The target is a DUF6876 domain-containing protein from Bacteroidota.

Target sequence: MKKPDISANEFYNHFIGTENYYRYPFGLLLTDGVKAVADEEKCYWFLDAIASYQFEEKFKNREFQVWKIERIENTKFKLSATNGNNKVLVSQDIEFSDFFFSEFTIWKEGDVLLLPSEH

Starting minibinder: MLELLEFLKMVMDHFKAEGSKQYAKTAIRIVKTMLKNSDQFKDYLEELLILIKKLKKENDPKEMEKYHKKIMKIVEYLIEEAKEIEKANQ

All structures and binding effects here are computed, and none has been tested in the lab.

Tighter or looser binding after F7H/S20D/K25M/R29A? In the starting design, our first parent, Phe7 nestles against target Pro25, Phe26, Asp48, Ala51 and Ser52, and Ser20 grazes target Trp45. Binder Lys25 hydrogen-bonds to target Gln92 and Asp93, while binder Arg29 bonds to target Ser52 and Glu56.

Prediction: Far looser, with no reliable bound structure. Losing a central phenyl ring and several polar links together could explain it.

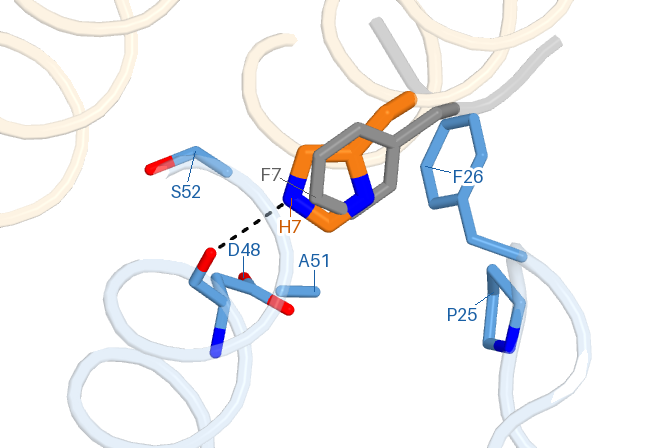
F7H beside target Pro25, Phe26 and Asp48, with the old side chain gray, the new one orange and target residues blue. Dashes in these pictures mark polar contacts in a single prediction; only those that persist from model to model count as bonds in the text.

Where does L4W/E18K/Y23L/T26A stand relative to the parent? Binder Leu4 touches target Phe26 and Phe55, Glu18 meets target Lys42, and Thr26 meets target Asp48. Binder Tyr23 lies against target Tyr44 and Trp45, hydrogen-bonding to the latter's backbone.

Prediction: Far behind, with no convincing placement on the target. Leucine cannot make tyrosine's hydrogen bond, though any of the replacements may contribute.

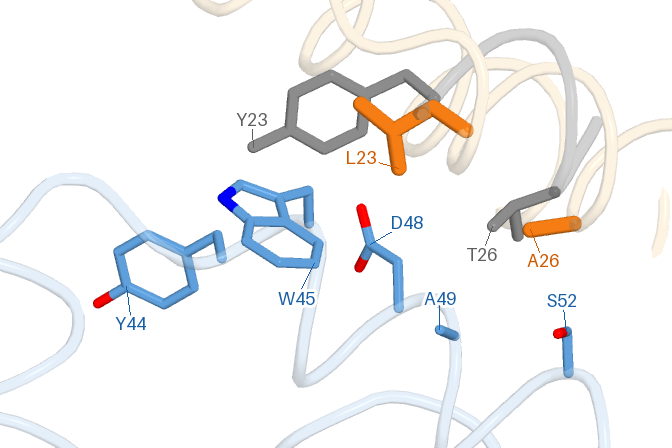
Y23L and T26A beside target Tyr44, Trp45 and Asp48.

Could V11R give the binder a tighter hold? Val11, on its first helix, rests against target Asp48.

Prediction: No, a much looser hold, and no dependable complex. Arginine might seem a natural partner for aspartate, but this spot probably lacks room for it.

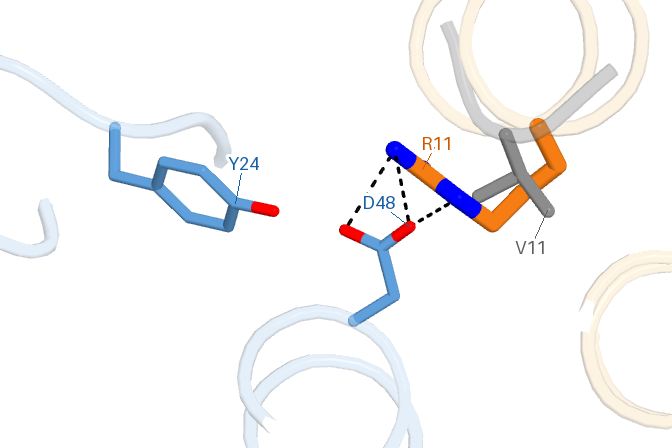
V11R beside target Tyr24 and Asp48.

Is binding enhanced by F7H alone? This replaces the first-helix ring that spans target Pro25, Phe26, Asp48, Ala51 and Ser52.

Prediction: No, greatly diminished, with no clear binding position. Smaller, more polar histidine likely suits this largely nonpolar patch poorly, which could by itself account for the first mutant's result.

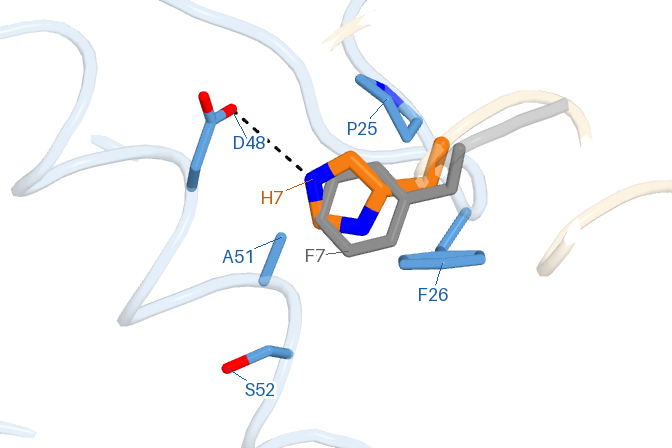
F7H beside target Pro25, Phe26, Asp48, Ala51 and Ser52.

Does E3V give better affinity than the parent has? Glu3, near the binder's N-terminus, leans on target Phe26.

Prediction: No, much poorer affinity. Valine still touches that ring, so the contacts don't explain the drop.

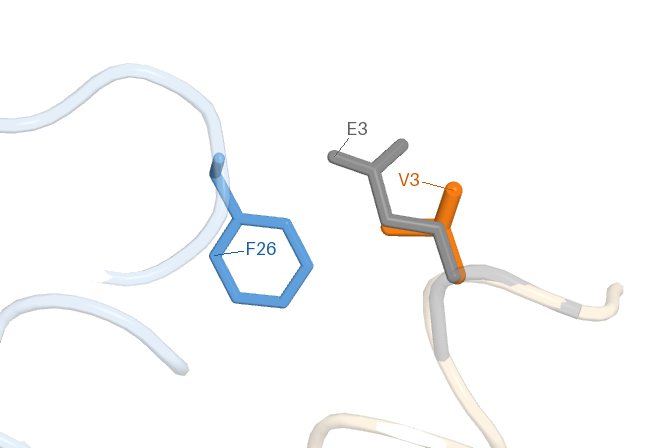
E3V beside target Phe26.

Tighter or looser binding after T26L? Thr26, on the binder's second helix, sits against target Asp48.

Prediction: Far looser. Leucine also reaches target Ala49, but binder Lys25 loses its hydrogen bond to target Gln92. The extra bulk may disturb how the helix sits.

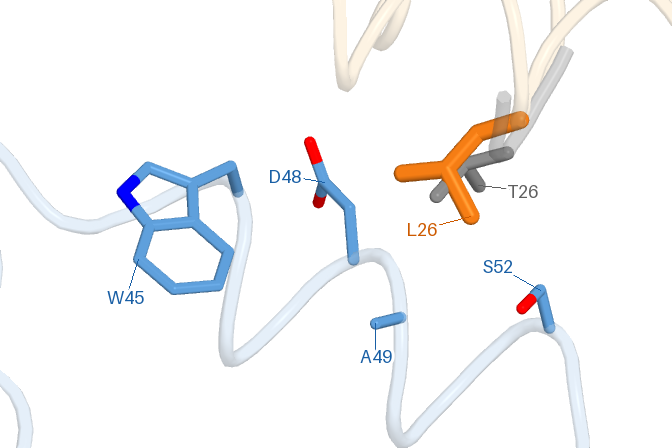
T26L beside target Trp45, Asp48, Ala49 and Ser52.

Where does T26S stand against the parent? It trims a methyl group from the same threonine facing target Asp48.

Prediction: Behind. Serine only skims target Asp48, Ala49 and Ser52, and neighboring polar contacts rearrange. With leucine also losing, threonine's size and branched shape seem to fit best.

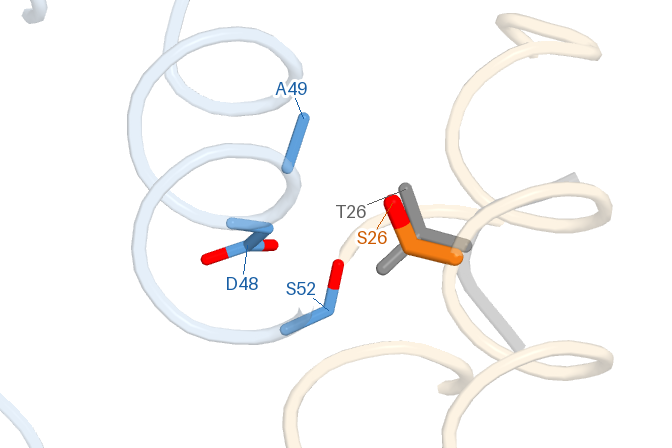
T26S beside target Asp48, Ala49 and Ser52.

Could Q22E tighten the hold? Gln22, on the binder's second helix, lies against target Trp45 and Ile94.

Prediction: Yes, a tighter hold, and this mutant becomes the parent. Glutamate keeps both contacts and hydrogen-bonds to target Gln92, although it sits near the like-charged target Glu95. Binder Lys25 trades its bond to target Gln92 for a salt bridge with that Glu95. Binder Arg29 gains hydrogen bonds to target Tyr53 and Gln92, letting go of target Glu56 and the Ser52 backbone. The reorganized network probably outweighs the repulsion.

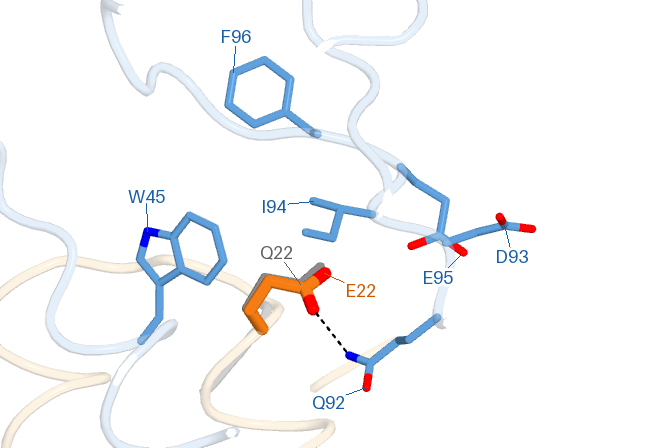
Q22E beside target Trp45, Gln92, Ile94 and Glu95.

Is binding enhanced by A17E/E18S/Y44D/E76N? Binder Glu18 brushes target Lys42 and Tyr44, while the binder's own Ala17, Tyr44 and Glu76 make no lasting target contact.

Prediction: No, diminished. None of the new residues engages the target steadily, so the contacts say little. The cost might lie in the binder's fold or charge.

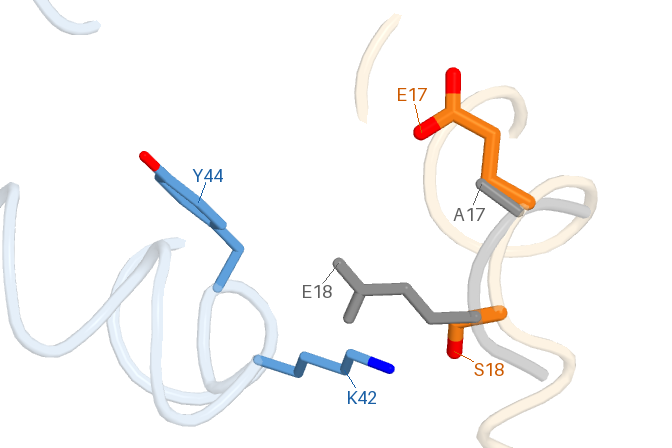
E18S and A17E beside target Lys42 and Tyr44.

Does H14R improve on the parent's affinity? His14, on the binder's first helix, touches target Tyr44 and hydrogen-bonds to target Asp48.

Prediction: Yes, better affinity, and H14R joins Q22E in the parent. Arginine stays against target Tyr44, forms a salt bridge with Asp48 and hydrogen-bonds to Tyr24. Elsewhere, binder Glu3 gains a bond to the target Phe26 backbone, and binder Met10 leaves target Tyr24. Unlike position 11, this site apparently gives a long, positive side chain a good approach to the aspartate.

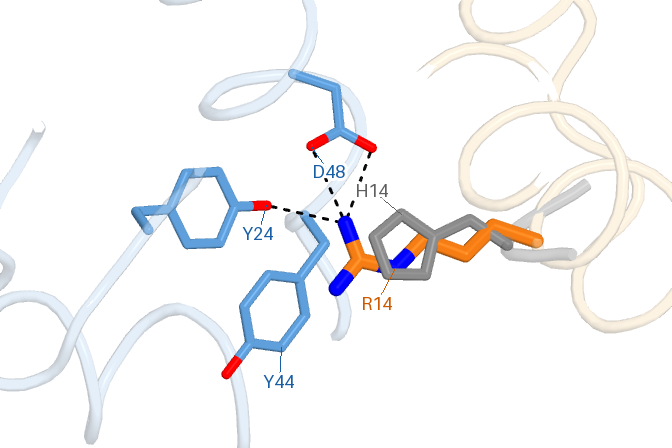
H14R beside target Tyr24, Tyr44 and Asp48.

Tighter or looser binding after N37E? Asn37, late in the binder's second helix, has no consistent partner on the target.

Prediction: Neither, really, so the parent stays. Glutamate merely grazes target Phe55, probably too lightly to matter.

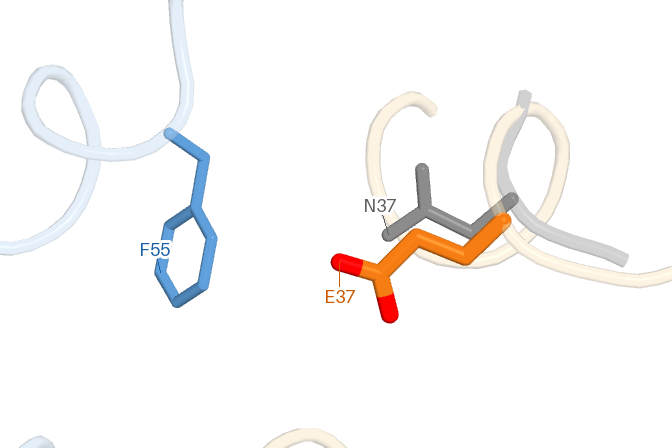
N37E beside target Phe55.

Where does L4F/E6Q/R14H/E22Q stand relative to the parent? Binder Leu4 touches target Phe26 and Phe55, while binder Glu6 has no regular contact. Binder Arg14 bonds to target Tyr24 and Asp48, and Glu22 to target Gln92.

Prediction: Far behind. Phenylalanine keeps leucine's partners, but the salt bridges to target Asp48 and Glu95 disappear, and binder Thr33 leaves target Phe55. Undoing two earlier gains likely explains much of this, though the other replacements may add to it.

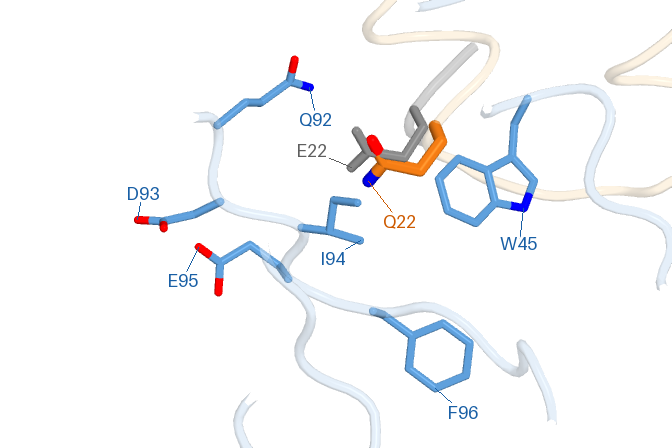
E22Q beside target Trp45, Gln92, Ile94 and Glu95.

Could L4N/F7W/K25T/I30T give a tighter hold? Binder Leu4 and Phe7 share the patch around target Phe26, Lys25 bonds to target Asp93 and Glu95, and Ile30 brushes target Ser52.

Prediction: No, a much looser hold. Tryptophan reaches target Tyr24 but gives up Ser52. Binder Asn4 hardly meets the target's rings, Thr25 loses both of lysine's bonds, and Val11 leaves target Asp48. Weaker nonpolar packing and lost charge pairing plausibly both count.

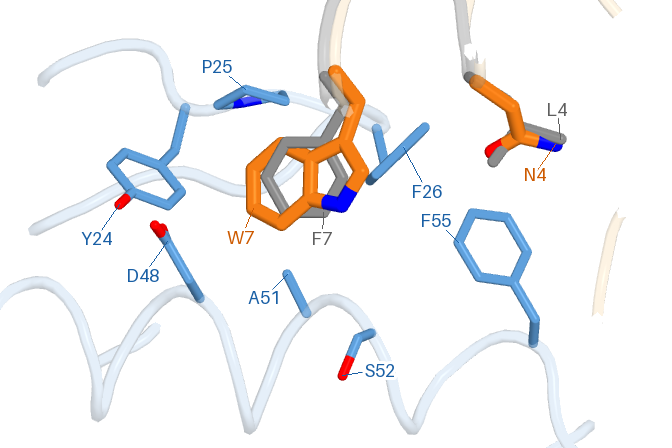
F7W and L4N beside target Tyr24, Pro25, Phe26 and Phe55.

Is binding enhanced by E18S/S20N/A27G/K36R? Binder Glu18, Ser20 and Lys36 lightly touch target Lys42, Trp45 and Phe55, respectively, while binder Ala27 has no steady partner.

Prediction: Yes, enhanced, and all four replacements pass into the parent. Asn20, in the binder's loop, settles against target Trp45, and binder Ile30 takes over from Phe7 against target Ser52. Binder Arg36 only skims target Phe55, while Ser18 and Gly27 make no lasting contact. Closer packing on the tryptophan may help, but no single replacement can take the credit.

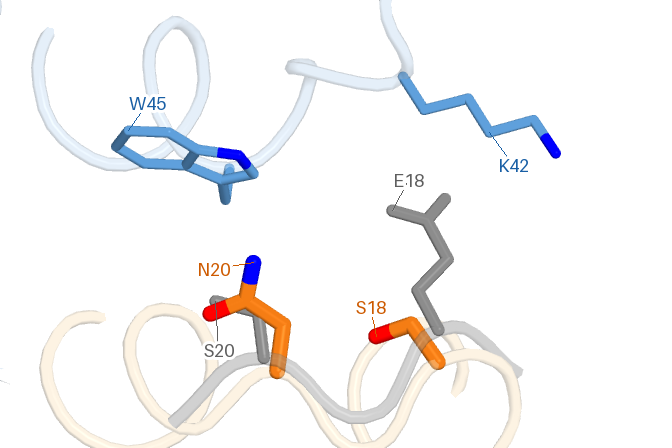
S20N and E18S beside target Lys42 and Trp45.

Does F7H/E22Y/K25Y/T26N offer better affinity? Binder Phe7 and Thr26 both touch target Asp48, while binder Glu22 and Lys25 bond to the target stretch from Gln92 to Glu95.

Prediction: No, much poorer affinity, with no trustworthy bound arrangement. F7H was already damaging alone, and the two tyrosines probably disrupt the polar network as well.

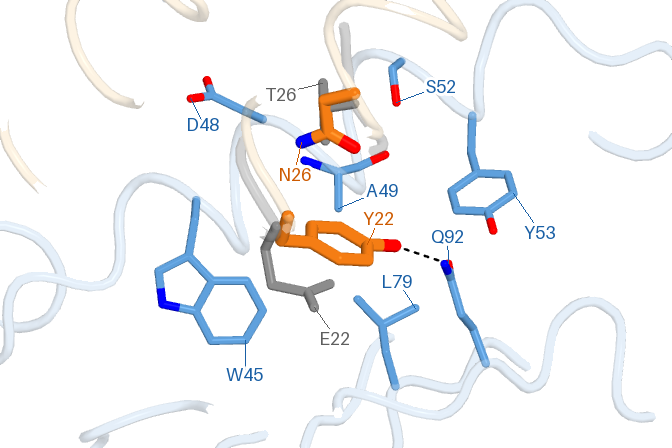
E22Y and T26N beside target Trp45, Asp48 and Gln92.

Tighter or looser binding after E3D/V11I/K25E/T26Y? Binder Glu3 bonds to the target Phe26 backbone, Val11 and Thr26 touch target Asp48, and Lys25 links to target Asp93 and Glu95.

Prediction: Far looser. Binder Ile11 keeps valine's contact, and Tyr26 bonds to the target Trp45 backbone while reaching target Ala49 and Ser52. However, binder Asp3 and Glu25 disengage, and Phe7, Arg14 and Asn20 each lose some packing. Crowding by tyrosine and a reversed charge near target Glu95 are plausible causes.

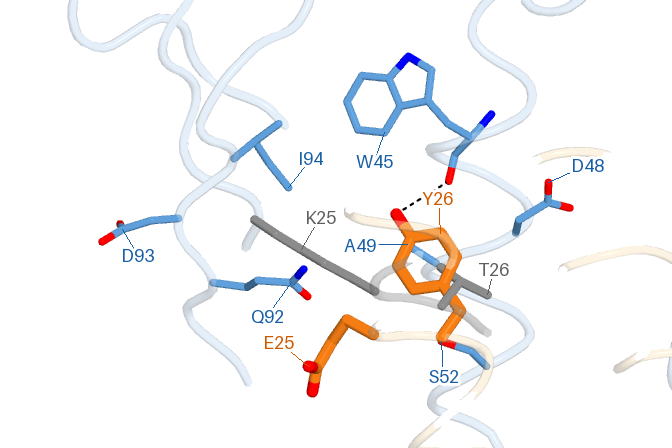
T26Y and K25E beside target Trp45, Asp48, Gln92 and Asp93.

The best design carries H14R/E18S/S20N/Q22E/A27G/K36R. Its interface is modeled with confidence, and it is predicted to bind far better than the start.

Final sequence: MLELLEFLKMVMDRFKASGNKEYAKTGIRIVKTMLRNSDQFKDYLEELLILIKKLKKENDPKEMEKYHKKIMKIVEYLIEEAKEIEKANQ

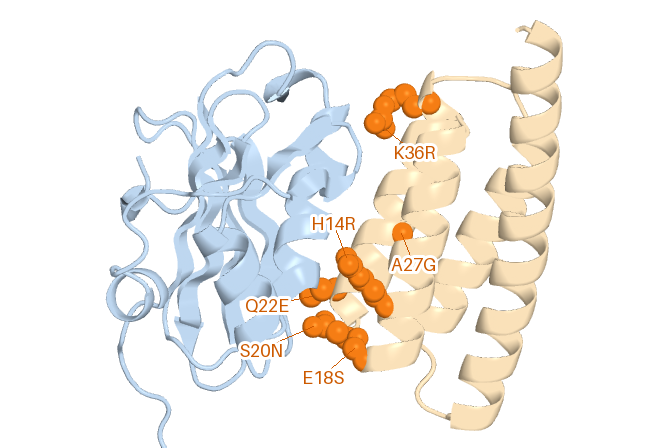
The final complex, with the target pale blue, the binder pale orange and side chains that differ from the start as orange spheres.

For this target, the predictions favor a first binder helix with nonpolar Leu4 and Phe7 over the target's Pro25, Phe26 and Phe55, and Glu3 reaching the backbone nearby. Around target Asp48, they favor compact Val11 and Thr26 on the binder, with Arg14 supplying the positive charge. Binder Tyr23, Glu22 and Asn20 cover target Trp45, while binder Glu22, Lys25 and Arg29 form a polar network with target Ser52, Tyr53, Gln92, Asp93 and Glu95.

The predictions argue against histidine at binder position 7, valine at 3, arginine at 11, and either enlarging or trimming Thr26. Replacing binder Lys25 also looks unfavorable, though it was only tried alongside other replacements.